Scientist: The target is a cysteine rich repeat protein from Betaproteobacteria, possibly one domain of it: MKILIYLFLGLGQFVIQTAWANDAACFSIHDPDRKNVCLAMSKKQNSYCYSVKDHDTKNMCLANVMAQQSYCHSIKSHDMKQQCLAQVK

The starting binder is a nanobody, numbered sequentially along its chain: QVQLQESGGGLVQAGGSLRLSCAKSGRNSFVFQMGWFRQAPGKEREFVAAIDLYDRSTNYADSVKGRFTILRDKGMNTAYLQMNSLEPEDTAVYYCAAGYDNDTRLSAFQFWGQGTQVTVSS

Folding the sequences together gives this model.
Amino acid sequence: MKILIYLFLGLGQFVIQTAWANDAACFSIHDPDRKNVCLAMSKKQNSYCYSVKDHDTKNMCLANVMAQQSYCHSIKSHDMKQQCLAQVK
Amino acid sequence: QVQLQESGGGLVQAGGSLRLSCAKSGRNSFVFQMGWFRQAPGKEREFVAAIDLYDRSTNYADSVKGRFTILRDKGMNTAYLQMNSLEPEDTAVYYCAAGYDNDTRLSAFQFWGQGTQVTVSS
């Protein structure tokens, strides 16, 4: 929510704002695997992908963050693998 | 970075139909769901519909159930919102949204389009 961004008018109660608007949305996610995918994609850090427990989700995360189709080939779900191969460059 | 571009908005008479499209693009653009929100003047942005790109499960706001249908293409890059039996209360800017969560709150969606105006005249 970008509305909160305008609220440090007085004492410079700045928060770490522009980067956090994307990351703050990730932290509200309840499912741990989806939260880690969000963080990995937002921060471009594959370490968050390795915290994902679901096999196919982890490999989709790695493929996208690392831009490597080799991770797509490890995906077992046909639909998810095909989407991975189509989108990862 | 995920990029979303809406199209299909416009002016329509009550009882009419419109179909909105949202194209997702960008390198390495994986998301779990796509959806639509709307915002009328002076009101908060509200949920309309969402679809999970993998299991195709859908969610609708009660105010649009039976009138609106969300669909996605096989390539999982485009979401459509078919809007039938339009009412003046449906007048709003419609925003495409995409994200990694599996619920329908605003915070579930990390990427947003610029919006397309839908105006339903009585």

How does it sit?

Colleague: Against a mostly helical surface. Its CDR1 reaches target R34, V37, M60 and N64, CDR2 meets R34, M80 and Q83, and CDR3 covers the stretch from A25 to M41. All structures and binding effects here are computed rather than measured, and may be mistaken.

Scientist: The first round combines F32N and D52N. Binder F32 in CDR1 packs against target R34 and V37, while D52 in CDR2 forms a salt bridge with R34. How does the variant fare?

Colleague: Far worse, by prediction. No reliable pose emerges, and either replacement could be responsible.

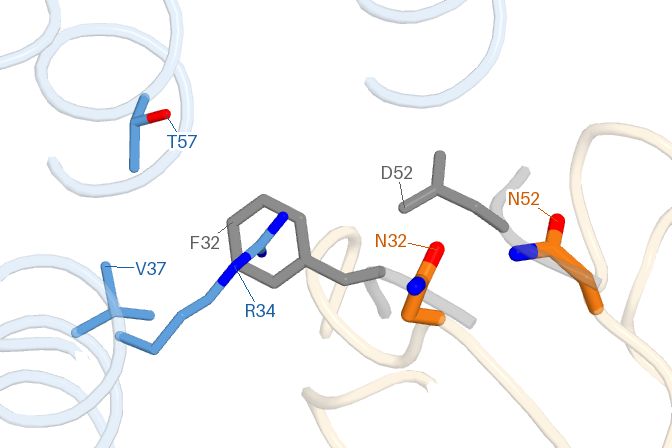
F32N and D52N near target R34, V37 and T57, with old side chains gray, new ones orange and target residues blue. These views use one predicted model apiece and draw its polar contacts as dashes; some don't hold up in repeat predictions, and the text doesn't count them.

Scientist: How does F32I with D101N compare? Binder D101 in CDR3 touches target I29 and makes a backbone hydrogen bond to R34.

Colleague: It falls far short in predicted affinity, again without a dependable pose. Both pairs remove the F32 ring, which is suggestive but not conclusive.

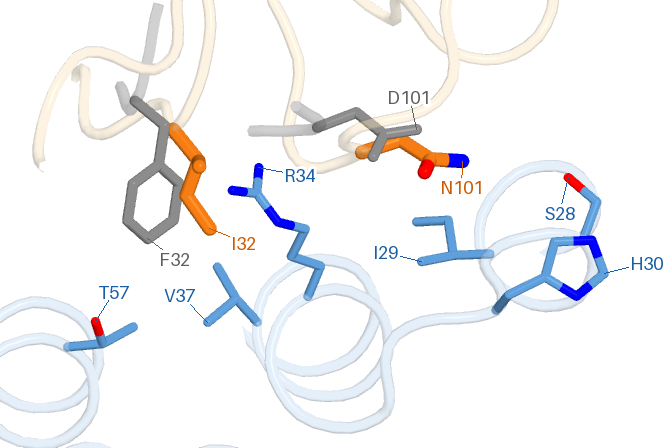
D101N and F32I near target I29, R34 and V37.

Scientist: Take N28K with Y100N. Binder N28 in CDR1 touches target N64 and A67 and bonds to the K89 backbone. Y100 in CDR3 lies against V37, C38 and M41, with a backbone bond to R34. The predicted consequence, briefly?

Colleague: Steep decline. The pose is too uncertain to interpret, and the two effects cannot be separated.

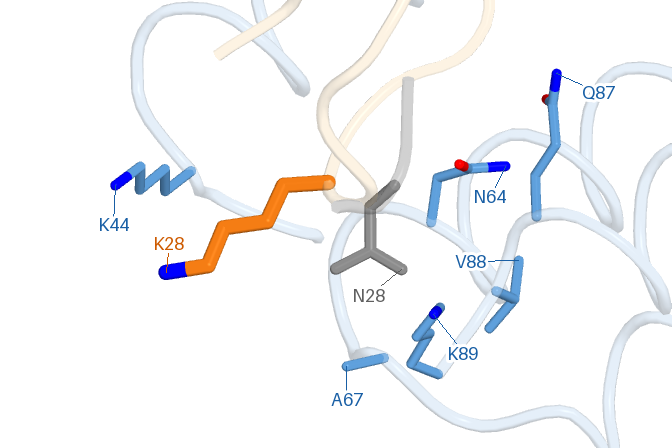
N28K, laid onto the earlier design's pose, near target N64, A67 and K89.

Scientist: Which way does F30L with D52N shift affinity? Binder F30 in CDR1 rests on target V37 and M60, and D52 pairs with R34.

Colleague: Downward, the prediction says. L30 keeps those neighbors and adds target M41, C61 and N64, but N52 has no lasting contact and binder F32 loses V37. More neighbors need not mean a better fit.

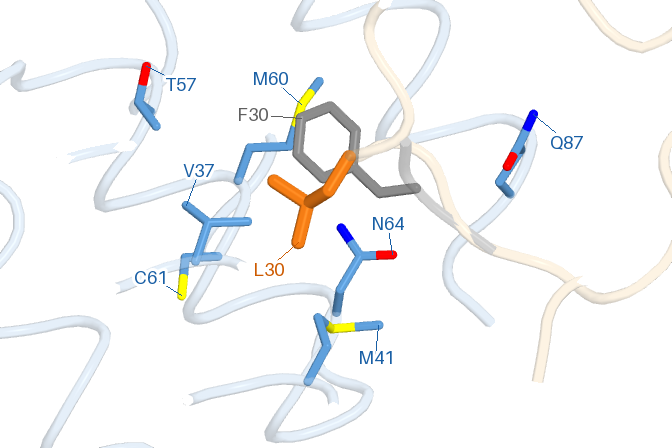
F30L near target V37, M41, M60, C61 and N64.

Scientist: How does Y100F fare, removing just the hydroxyl from the ring on target V37, C38 and M41?

Colleague: It is predicted to fare worse. The ring keeps all three contacts, while the backbone bond to target R34 disappears, as does binder N102's contact with R34. Why the hydroxyl should matter is unclear.

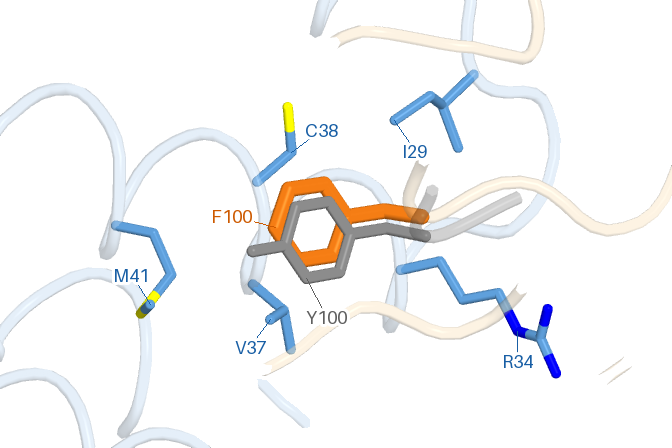
Y100F near target R34, V37, C38 and M41.

Scientist: Binder F109 in CDR3 has no persistent target contact. How does F109Y compare with the template, our best design so far?

Colleague: It matches it closely in predicted affinity. Y109 also stays off the target. Elsewhere, CDR1 gains backbone bonds to target N64 and CDR3 loses its bonds to R34, so those R34 bonds seem dispensable.

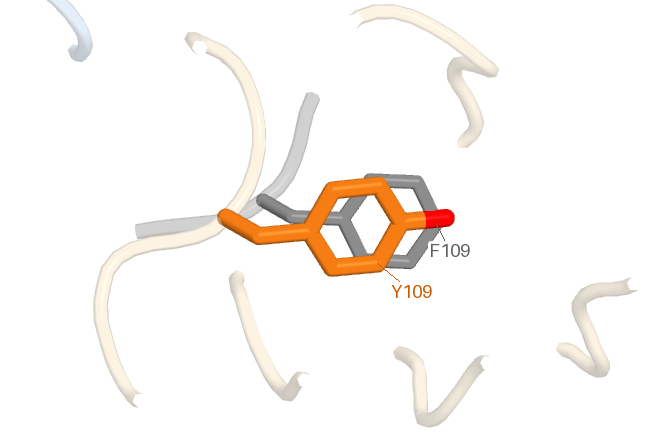
F109Y, with no target residue close enough to draw.

Scientist: What is the consequence of Y54F? That CDR2 tyrosine lies against target M80 and Q83.

Colleague: Essentially none predicted. F54 keeps M80 and trades Q83 for M60. Methionines suit a nonpolar ring, which may make the hydroxyl unnecessary.

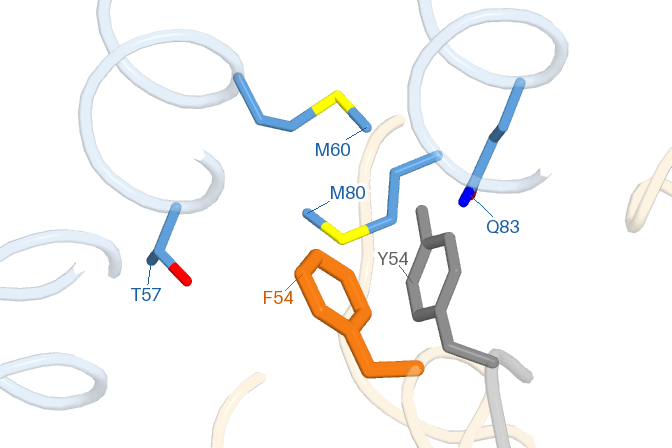
Y54F near target M60, M80 and Q83.

Scientist: Which direction for F32V, replacing the ring on target R34 and V37?

Colleague: Downward; affinity is expected to drop. V32 touches R34 but loses V37. Valine is hydrophobic too, but probably too short to span both.

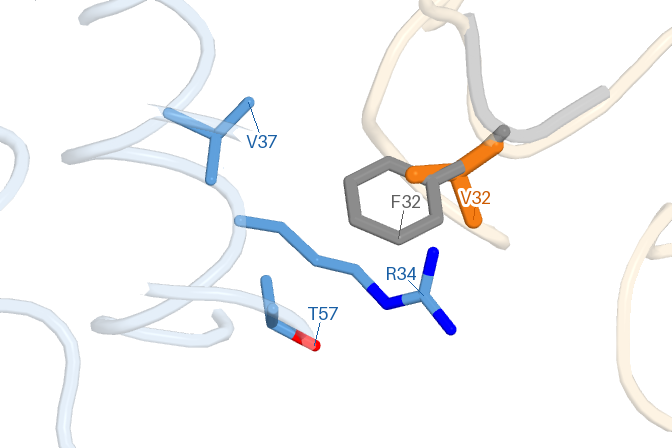
F32V near target R34, V37 and T57.

Scientist: How does D52N fare alone, at the salt bridge with target R34?

Colleague: About equally, in the prediction. N52 makes no lasting contact, so the bridge apparently contributes little. That points toward F32N and F30L in the earlier pairs, though combined effects remain possible.

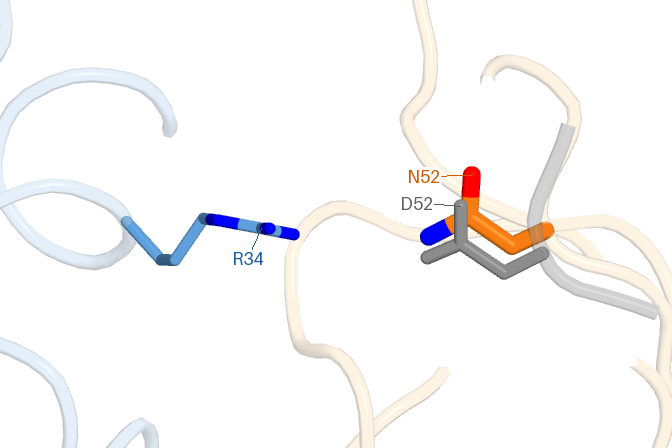
D52N near target R34.

Scientist: How does F30Y with S107L compare? Binder F30 sits on target V37 and M60, and S107 in CDR3 hydrogen bonds to target S28.

Colleague: Its predicted affinity is close to the template's. Y30 keeps both contacts and adds target C61 and N64, while L107 loses the bonds and only grazes A25. Both may be tolerated, or their effects may cancel.

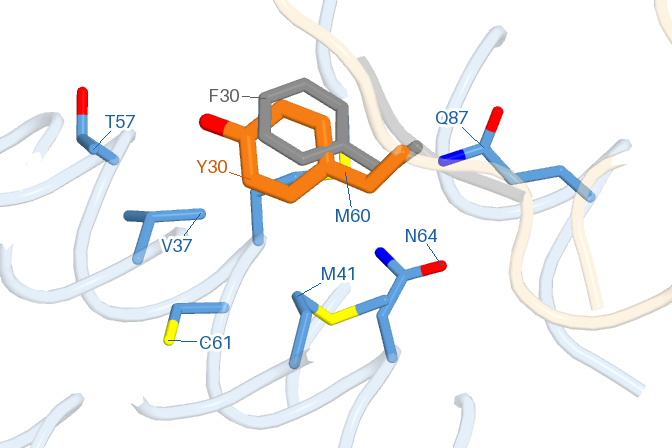
F30Y near target V37, M60, C61 and N64.

Scientist: And the consequence of F32D, putting an acid where the ring meets target R34 and V37?

Colleague: A large predicted decline. D32 hardly reaches R34 and loses V37. Despite the arginine's positive charge, this site seems to need a broad nonpolar face.

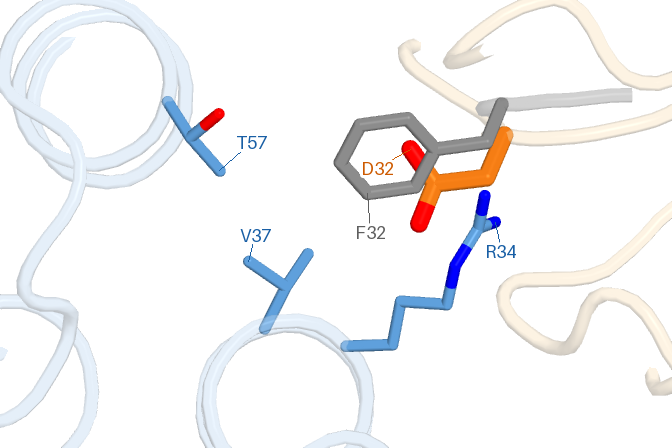
F32D near target R34, V37 and T57.

Scientist: Binder R27 in CDR1 only brushes target K89. Which way does R27Y shift affinity?

Colleague: Upward, by prediction, and this becomes the template. Y27 packs against K89. Binder S29 and F30 gain backbone bonds to target N64, and Y54 bonds to Q83. Plausibly, the ring lies along lysine's hydrocarbon stem while removing repulsion between like charges.

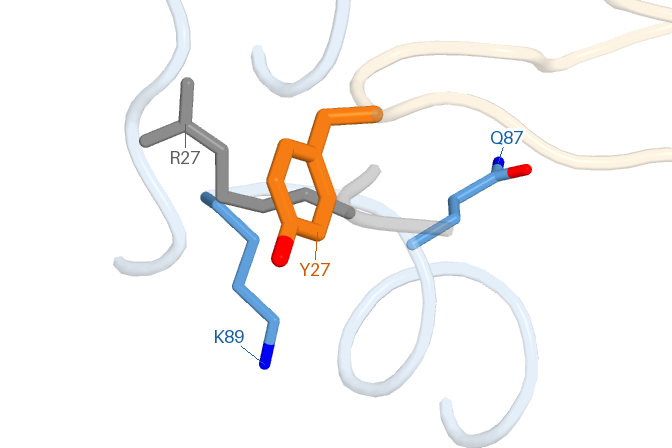
R27Y near target Q87 and K89.

Scientist: In this template, binder N28 touches target N64 and A67 and shares a backbone bond with Q87. How does N28E fare?

Colleague: It is predicted to fare worse. E28 keeps those contacts and adds a bond to the K89 backbone, while binder M76 loses target D79. The contacts give no clear explanation, though a longer, charged side chain may fit poorly.

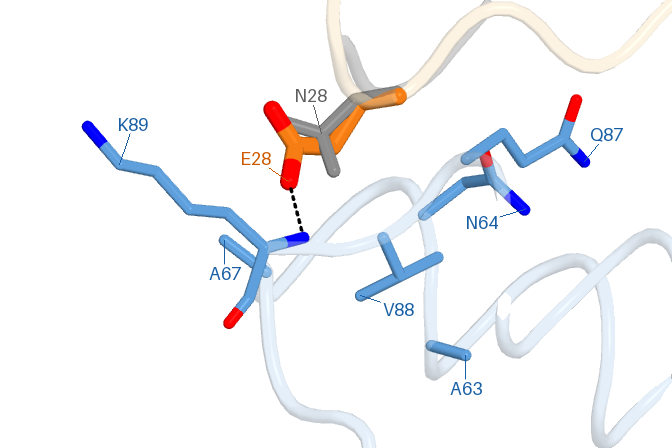
N28E near target N64, A67, Q87 and K89.

Scientist: How does Y54M with Y100W compare? Binder Y54 touches target M80 and bonds to Q83, and Y100 covers V37, C38 and M41.

Colleague: It matches the template closely in the prediction. M54 keeps only M80, and W100 keeps C38 and M41, while binder K24 gains a bond to target Q87. Tryptophan may be acceptable at 100, but it is not tested alone.

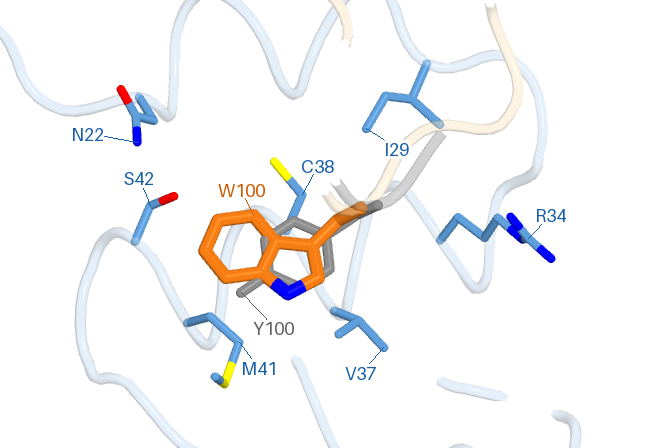
Y100W near target V37, C38 and M41.

Scientist: What follows from Y54W with R105N? Binder Y54 is still on target M80 and Q83, and R105 in CDR3 now just skims target S28.

Colleague: Predicted improvement, and both are carried forward. W54 spreads across target D56, T57, M60 and M80, while N105 has no lasting contact. Binder R56 also gains a salt bridge with target D79. The larger ring filling this patch is a plausible reason, but neither replacement is isolated.

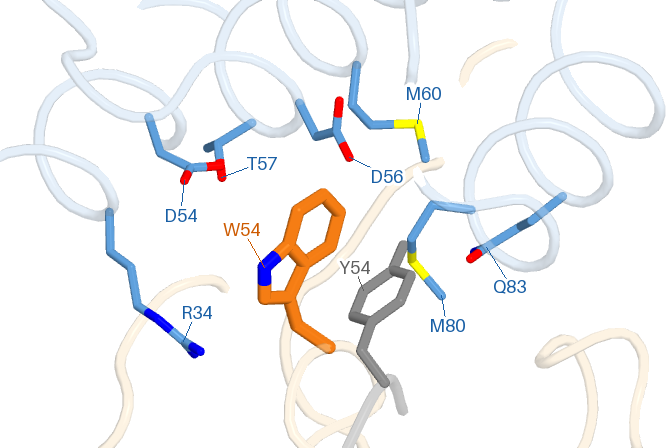
Y54W near target D56, T57, M60 and M80.

Scientist: Which direction for F32G with Y100L? Binder F32 now touches target R34, V37 and T57, and Y100 still covers V37, C38 and M41.

Colleague: Sharply downward in predicted affinity. G32 scarcely meets R34, L100 loses M41, and the pose shifts, with binder N28 leaving target N64 and A67. Losing both rings probably weakens the central packing, though their shares are unknown.

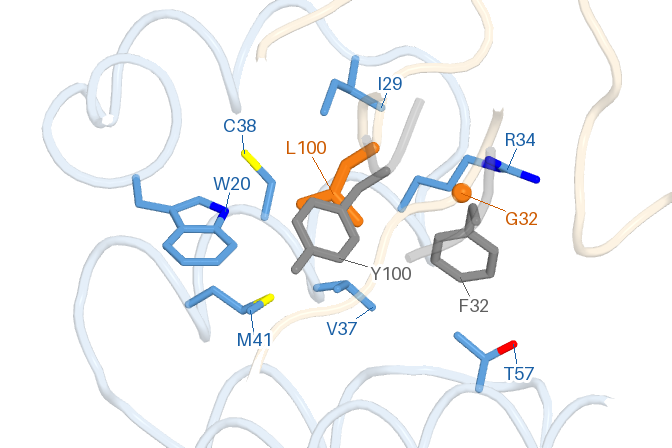
Y100L and F32G near target R34, V37, C38 and M41.

Scientist: Which design is best overall?

Colleague: The one carrying R27Y, Y54W and R105N, with a confidently modelled interface and predicted binding far better than the start: QVQLQESGGGLVQAGGSLRLSCAKSGYNSFVFQMGWFRQAPGKEREFVAAIDLWDRSTNYADSVKGRFTILRDKGMNTAYLQMNSLEPEDTAVYYCAAGYDNDTNLSAFQFWGQGTQVTVSS

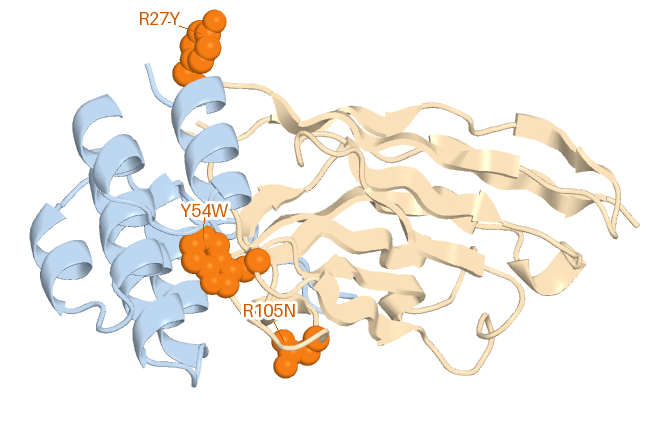
The whole final complex, with the target pale blue, the binder pale orange and side chains that differ from the start as orange spheres.

Scientist: So what does this target want from a binder?

Colleague: The predictions favor aromatic side chains along its helical face. Keep binder F32 on target R34, V37 and T57, Y100 on V37, C38 and M41, and an aromatic at 30 on V37 and M60. They favor tyrosine at 27 beside target K89, asparagine at 28 by N64 and A67, and tryptophan at 54 over M60 and M80, though that gain comes together with R105N. The charge at binder 52 looks optional. Avoid smaller or polar residues at 32, glutamate at 28, phenylalanine at 100, and probably leucine at 30 and nonaromatic residues at 100.